# Side-chain substitutions in a minibinder against a bacterial toxin

The target was a bacterial toxin with this sequence: MLRIHKSPVAENDLDEIWWYIAQDNPGNADKFIDEIEATCRKLARFKSMGRNRDELHPGLQSFPVGKYLIFYMPIHGGIEIVRVLHGMMDIDALFIPV

The starting minibinder had this sequence: SLFDDVKLVANSIIEDGGKTAKKVVDKVELGGLSPEKKKVFLEKAKEIAKEYAKMRAAVGDDPDKVEDVDYLARRMVMRAYFEIANA

Modelled complex:
Amino acid sequence: MLRIHKSPVAENDLDEIWWYIAQDNPGNADKFIDEIEATCRKLARFKSMGRNRDELHPGLQSFPVGKYLIFYMPIHGGIEIVRVLHGMMDIDALFIPV
Amino acid sequence: SLFDDVKLVANSIIEDGGKTAKKVVDKVELGGLSPEKKKVFLEKAKEIAKEYAKMRAAVGDDPDKVEDVDYLARRMVMRAYFEIANA
């Protein structure tokens, strides 16, 4: 089985997404998180699916699910999910180097 | 915020098995839940803590599996809030 590791910040991103959608319908929140997780499994299997995002961080890739973007990096044996962010957010501000 | 309040309750389950859950529920607003609904939410959180303990004991020390169980517990608490707030 391919490894899918979530960073602590990505875990919080998923909690916030679930919470936001659940305001309307908790069942829809469950379905959307399931869709994100299924997509992560595909991204781990098919390394060329994502868009290169080296301008944000070396090795970073992104892939859309609904109005959100999965940001991830390759790791040994799979992928690491770095963030899951709404596409309307100021993405550059979230990845500004120190 | 309401999200932060609910997350504090969920974290009490993961961090200490729910030992501080009553203190957390008594301290936070939880969207202005009535005292009756806070009591119901606390009882549900204690049930979730028992289920979390079983799930946590069933997985080893693999951090990814532990996080999967922690996430399930947080989601159960968040869902319980909506069910009780809308009752």
């Amino acid at each position: 089985m391919l490894r899918i590791h979530k960073s602590p910040v990505a875990e919080n991103d998923l909690d916030e997404i679930w919470w936001y959608i659940a305001q309307d319908n908790p069942g829809n929140a469950d379905k959307f998180i399931d869709e994100i997780e299924a997509t992560c499994r595909k991204l781990a299997r098919f390394k060329s699916m994502g868009r290169n995002r080296d301008e944000l961080h070396p090795g970073l890739q992104s892939f859309p699910v609904g109005k959100y973007l999965i940001f991830y990096m390759p790791i040994h044996g799979g992928i690491e999910i770095v963030r899951v962010l709404h596409g309307m957010m100021d993405i550059d501000a979230l990845f500004i180097p120190v | 915020s309401l999200f932060d309040d609910v997350k504090l309750v969920a974290n009490s389950i993961i961090e200490d098995g729910g030992k501080t859950a009553k203190k957390v529920v008594d301290k936070v607003e939880l969207g202005g839940l009535s005292p009756e609904k806070k009591k119901v939410f606390l009882e549900k959180a204690k049930e979730i803590a028992k289920e979390y303990a079983k799930m946590r004991a069933a997985v080893g020390d693999d951090p990814d599996k532990v996080e999967d169980v922690d996430y399930l517990a947080r989601r159960m608490v968040m869902r319980a809030y909506f069910e009780i707030a809308n009752a």

Every structure and outcome here reflects how a computational model saw the interface, and none was measured at the bench.

## Alanine in place of Phe82

The first variant put alanine in place of Phe82, in the binder's fourth helix, and predicted binding was much weaker. The phenylalanine had rested against the target's Trp18, Trp19, Ala22 and Gln23, whereas alanine only grazed Ala22. Leaving that largely nonpolar patch uncovered probably outweighed a new salt bridge between binder Arg74 and target Glu11. The starting design remained the incumbent, the one to beat.

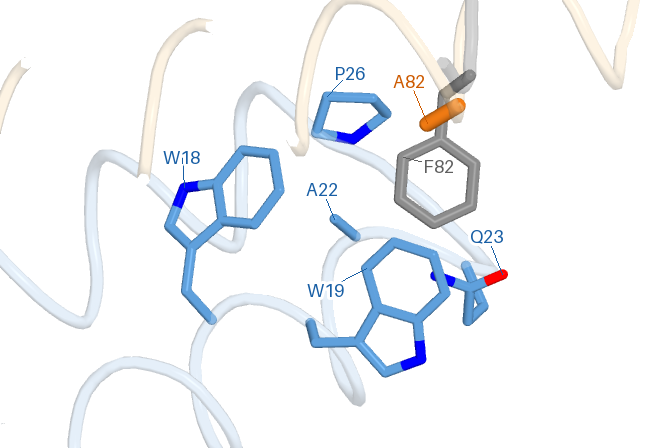
Alanine (orange) in place of Phe82 (gray), with target Trp18, Trp19, Ala22, Gln23 and Pro26 in blue. Here and below, any dashes link polar atoms that lie close in one sampled model; only those that persist from model to model count as bonds in the text.

## Tyrosine in place of Met78

With tyrosine in place of Met78, one turn back along that helix, the modelled interface deteriorated. Methionine had lain against target Asp15, Trp18 and Trp19. Tyrosine added a hydrogen bond to Asp15 but lost Trp19, and binder Arg74 no longer nestled against Asp15. A flexible, nonpolar chain seemed to fit this space better than a rigid ring.

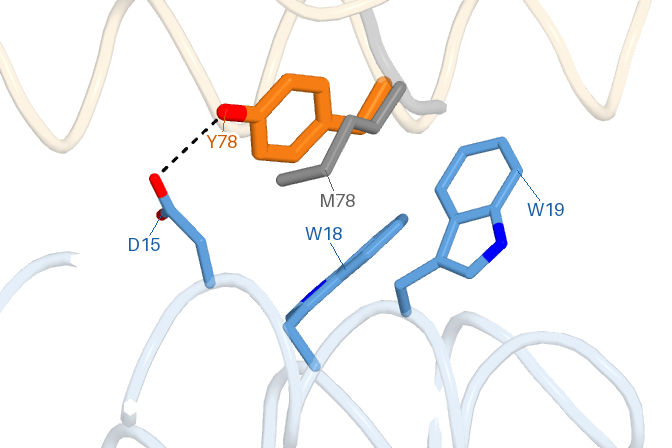
Tyrosine in place of Met78, beside target Asp15, Trp18 and Trp19.

## Leucine in place of Phe82

Leucine in place of Phe82 outperformed the incumbent in silico by a wide margin. It kept the contacts with target Trp18, Trp19 and Ala22 and gave up Gln23, so the contacts alone did not explain the gain. Perhaps a branched aliphatic chain sat more comfortably against the tryptophans than a flat ring did. This variant became the incumbent.

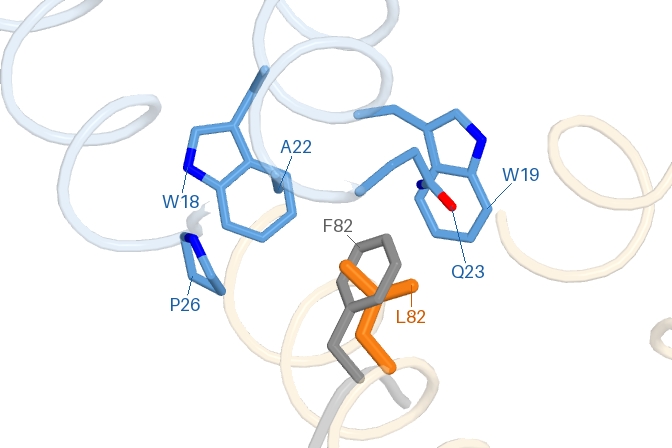
Leucine in place of Phe82, with target Trp18, Trp19, Ala22, Gln23 and Pro26.

## Leucine in place of Arg75

Next came leucine in place of Arg75, also in the fourth helix, and predicted affinity was far lower. Arginine had done double duty, leaning on target Trp18 while forming a salt bridge with Asp30. The variant could not be placed reliably on the target, so the lost charge pair was only a plausible explanation.

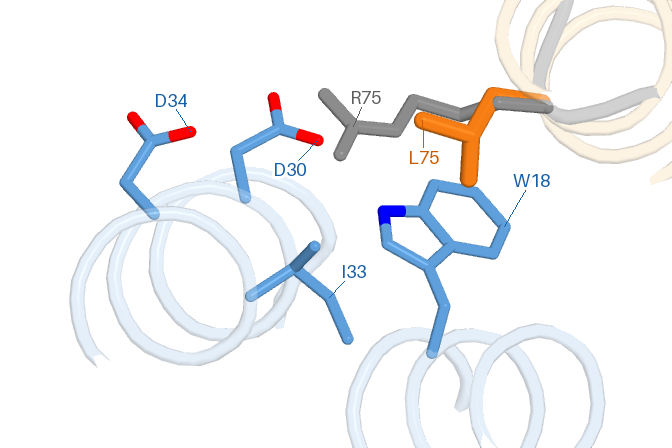
Leucine in place of Arg75, overlaid on the earlier design's pose, with target Trp18, Asp30, Ile33 and Asp34.

## Glycine in place of Leu82

Glycine in place of Leu82 made the modelled interaction much weaker. Leucine had covered target Trp18, Trp19 and Ala22, and with glycine no trustworthy arrangement of the complex emerged. Glycine has no side chain to bury and tends to loosen helices. Together with the alanine result, this suggested that the position needed nonpolar bulk.

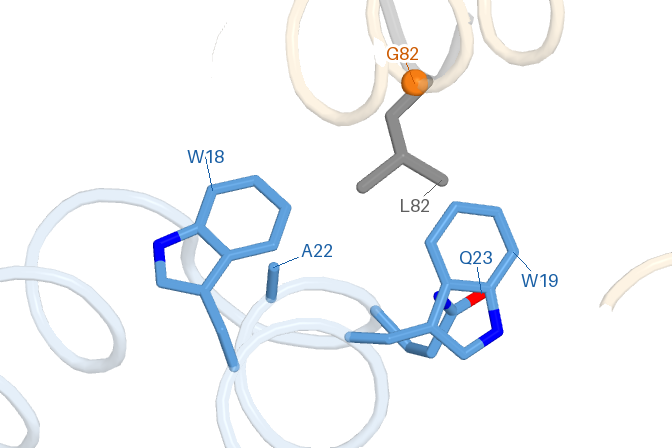
Glycine in place of Leu82, laid onto the earlier design's pose, with target Trp18, Trp19, Ala22 and Gln23.

## Glutamate in place of Asp64

Toward the other end of the fourth helix, glutamate in place of Asp64 left predicted binding about the same. Aspartate had formed a salt bridge with target Arg3 and a hydrogen bond with His5, both on a strand. The longer glutamate instead lay against Arg3 and Ile4 and hydrogen-bonded to the Ile4 backbone. The trade appeared even, and the incumbent kept Asp64.

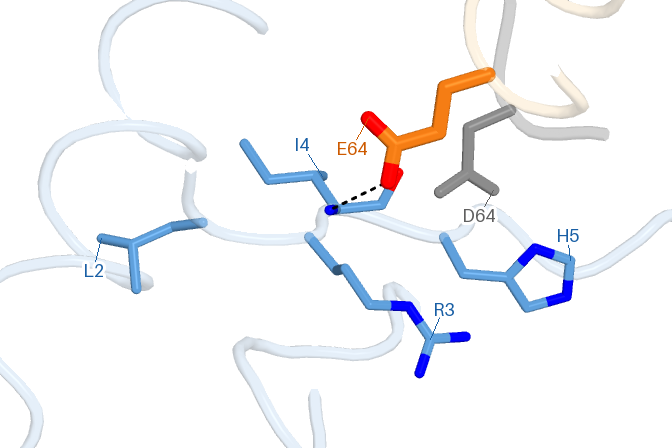
Glutamate in place of Asp64, beside target Leu2, Arg3, Ile4 and His5.

## Histidine in place of Phe3

Over in the binder's first helix, histidine in place of Phe3 underperformed badly in silico. Like phenylalanine, it touched target Asp15, Glu16 and Trp19, and it even added a hydrogen bond to Glu16. Among other shifts, binder Lys7 moved its salt bridge from target Asp15 to Glu16. Nothing there clearly accounted for so large a loss, though a smaller, more polar ring may have been a poorer partner for the tryptophan.

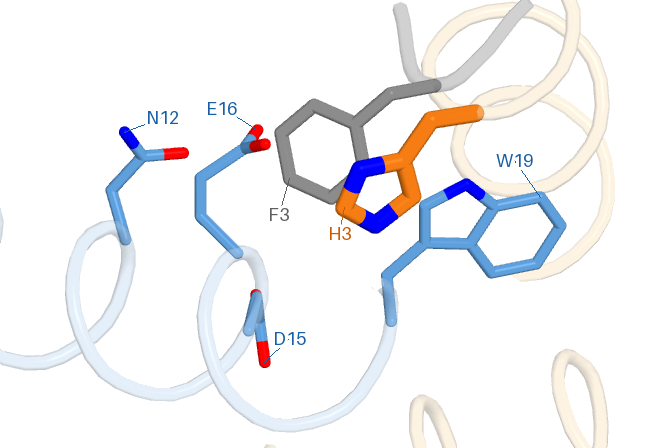
Histidine in place of Phe3, with target Asn12, Asp15, Glu16 and Trp19.

## Methionine in place of Arg74

With methionine in place of Arg74, back in the fourth helix, the modelled interface deteriorated sharply. Arginine had pressed against target Asp15 and formed a salt bridge with it, while methionine scarcely reached that residue. Methionine is long and flexible but neutral, so the missing ingredient was probably a positive charge facing this acidic stretch.

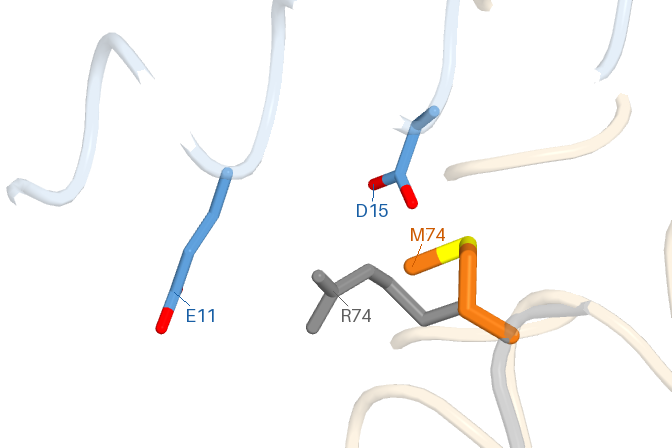
Methionine in place of Arg74, near target Glu11 and Asp15.

## Serine in place of Glu67

Serine in place of Glu67, in the same helix, made the modelled interaction stronger. Glutamate had hydrogen-bonded to the backbone of target Lys6, but it had also held its negative charge close to target Glu11. Serine offered Glu11 a hydrogen bond instead, and binder Asp64 settled against target His5. Relief of repulsion was the likely benefit. Ser67 joined Leu82 in the new incumbent.

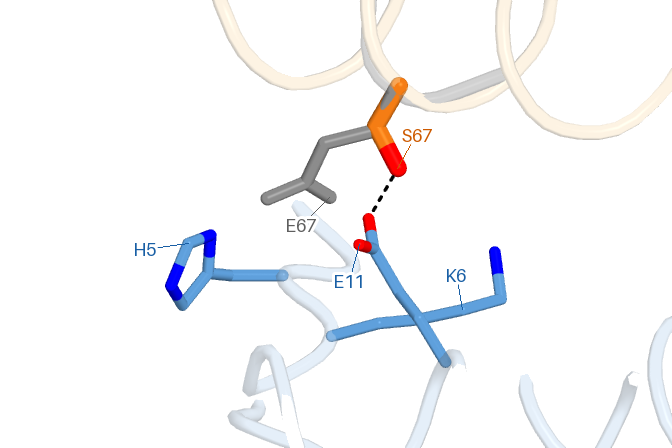
Serine in place of Glu67, with target His5, Lys6 and Glu11.

## Phenylalanine in place of Tyr81

When the fourth helix carried phenylalanine in place of Tyr81, predicted affinity hardly moved. Either ring rested on target Trp19. These side chains differ only by a hydroxyl group, which apparently contributed little here, and the incumbent retained its tyrosine.

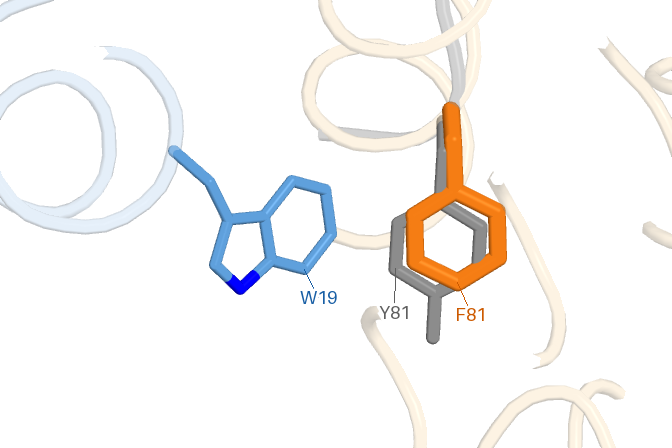
Phenylalanine in place of Tyr81, next to target Trp19.

## Arginine in place of Phe3

Arginine in place of Phe3 gave much weaker predicted binding. It formed a salt bridge with target Glu16 and still touched Trp19, but lost phenylalanine's contact with Asp15. You might have expected a positive charge to suit these acidic neighbours. As with histidine, though, a new polar bond seemed poor compensation for the hydrophobic ring.

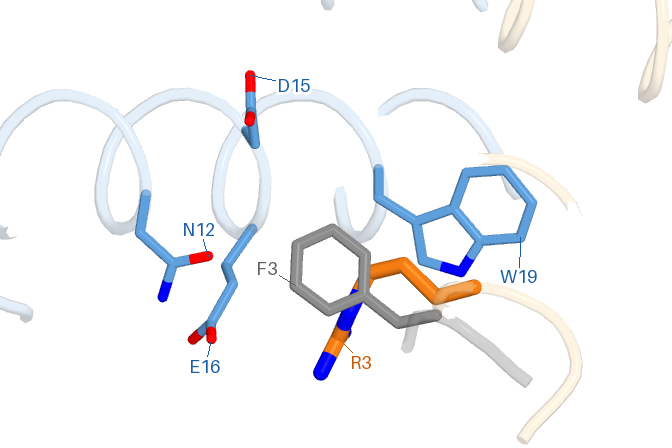
Arginine in place of Phe3, beside target Asn12, Asp15, Glu16 and Trp19.

## Asparagine in place of Arg75

The variant with asparagine in place of Arg75 greatly underperformed the incumbent in silico. Arginine had reached target Trp18 and Asp30, pairing its charge with the latter. The new complex was too uncertain for its contacts to be read. Since leucine had also fared poorly, the position presumably called for arginine's length and charge, which mere polarity could not replace.

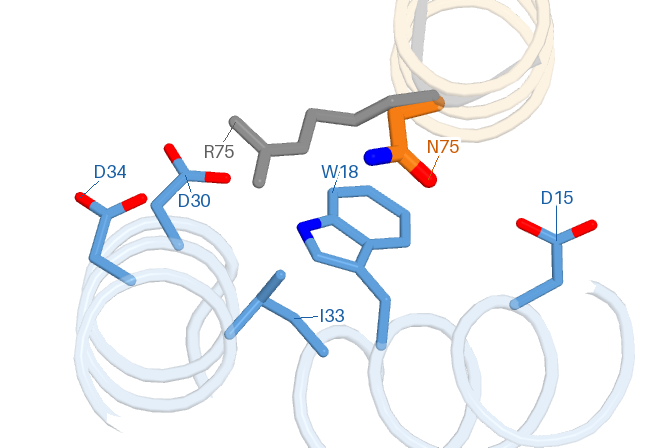
Asparagine in place of Arg75, superimposed on the earlier design's pose, with target Asp15, Trp18, Asp30, Ile33 and Asp34.

## Tyrosine in place of Arg74

With tyrosine in place of Arg74, predicted affinity fell steeply. The salt bridge to target Asp15 gave way to a glancing touch. Farther off, binder Val6 lost contact with target Trp19, and binder Asp64 no longer sat snugly against target His5. Neither methionine nor an aromatic ring had stood in for arginine, which again pointed to its charge.

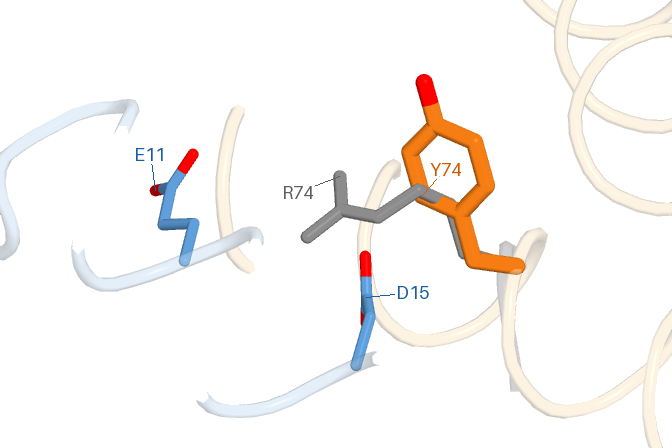
Tyrosine in place of Arg74, with target Glu11 and Asp15.

## Aspartate in place of Phe3

Aspartate in place of Phe3 weakened the modelled interaction severely. It still touched target Trp19, but the close fit against Asp15 and Glu16 was gone, and its carboxylate sat near that of Glu16. Repulsion may have contributed. Still, the common thread with histidine and arginine was the loss of phenylalanine's nonpolar surface.

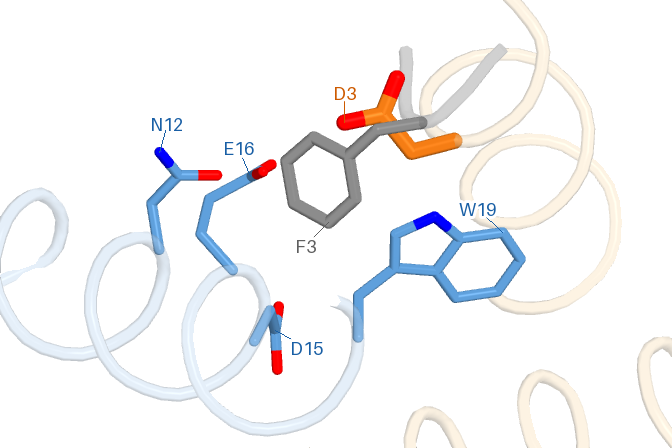
Aspartate in place of Phe3, near target Asn12, Asp15, Glu16 and Trp19.

## Leucine in place of Arg75, alongside Ser67

Leucine in place of Arg75 came up again, now in the incumbent carrying Ser67, and predicted binding was weaker, though the drop was less severe than before. This time the contacts could be read: leucine stayed against target Trp18 but lost Asp30 entirely. That supported the idea that nonpolar contact alone could not make up for the salt bridge.

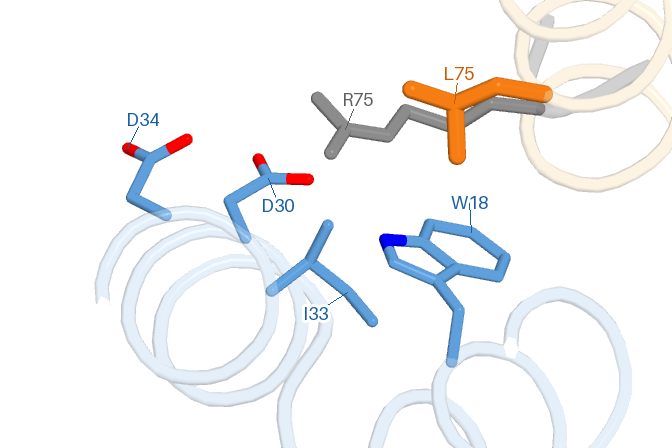
Leucine in place of Arg75, beside target Trp18, Asp30, Ile33 and Asp34.

## Phenylalanine in place of Tyr71

With phenylalanine in place of Tyr71, in the fourth helix, the modelled interface improved. Tyrosine had leaned on target Ile33, whereas phenylalanine reached Leu14 and Asp15 as well. Binder Ser67 also gained a hydrogen bond to target Lys6. A hydroxyl is costly to bury without a partner, so shedding it may have let the ring settle closer. Phe71 was carried forward in the new incumbent.

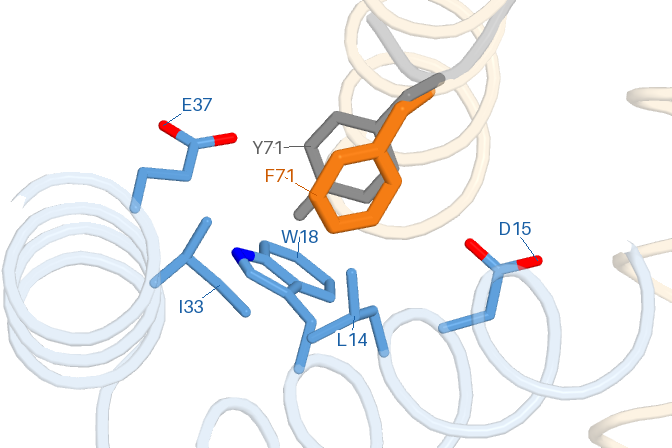
Phenylalanine in place of Tyr71, with target Leu14, Asp15, Trp18, Ile33 and Glu37.

## Valine in place of Phe71

Valine in place of Phe71 lowered predicted affinity. The ring's contacts with target Leu14, Asp15 and Ile33 disappeared, and valine touched Glu11 instead. Binder Arg74 gained a salt bridge to that glutamate, but it was not enough. Valine was probably too short to span the hydrophobic patch, and it is also less at home in a helix.

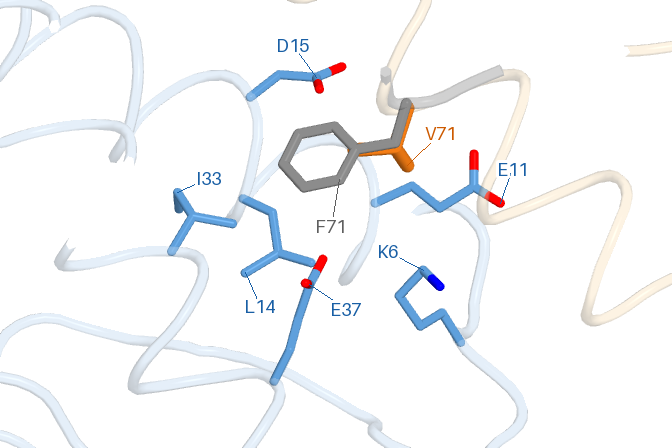
Valine in place of Phe71, with target Lys6, Glu11, Leu14, Asp15, Ile33 and Glu37.

## Glutamate in place of Lys7

Glutamate in place of Lys7, in the first helix, performed about as well as the incumbent in silico. Lysine had made a hydrogen bond to target Asn12 and a salt bridge to Asp15. Glutamate lost both and brought a like charge against Asp15, so the contacts did not explain the tolerance. The incumbent kept Lys7.

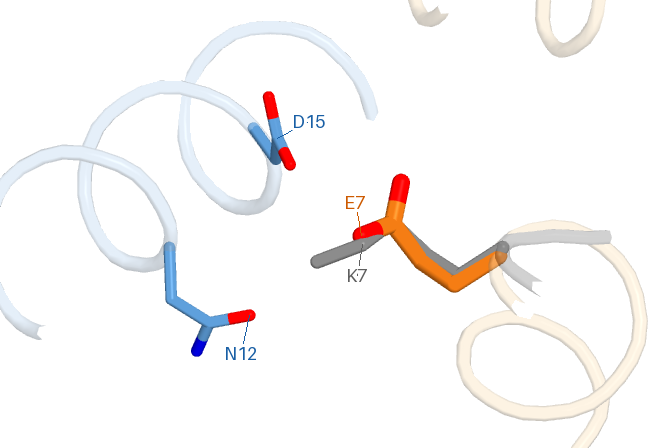
Glutamate in place of Lys7, beside target Asn12 and Asp15.

## The resulting design

The best design overall combined serine in place of Glu67, phenylalanine in place of Tyr71 and leucine in place of Phe82. Its predicted binding was far stronger than that of the starting design, and its interface was modelled with confidence.

Its sequence was: SLFDDVKLVANSIIEDGGKTAKKVVDKVELGGLSPEKKKVFLEKAKEIAKEYAKMRAAVGDDPDKVSDVDFLARRMVMRAYLEIANA

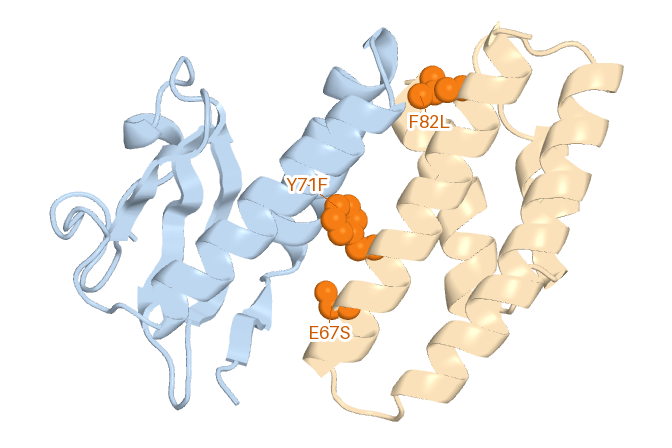
The whole final complex, with the target in pale blue, the binder in pale orange and the side chains that differ from the start as orange spheres.

## What the predictions favored

So what did this target want? The predictions favored nonpolar cover for its Trp18 and Trp19. On the binder, that meant phenylalanine at position 3, methionine over tyrosine at 78, either tyrosine or phenylalanine at 81, and leucine at 82. Phenylalanine at binder position 71 extended that cover to target Leu14 and Ile33.

Around this core, they favored binder Arg74 and Arg75, paired with target Asp15 and Asp30 respectively, and a small, neutral hydrogen-bonding side chain at binder position 67, facing target Glu11. Binder positions 7 and 64 each tolerated glutamate, so not every modelled salt bridge carried equal weight.

The things to avoid in the binder, by these predictions, were polar or charged residues at 3, small side chains at 71 or 82, neutral replacements at 74 or 75, and a negative charge at 67.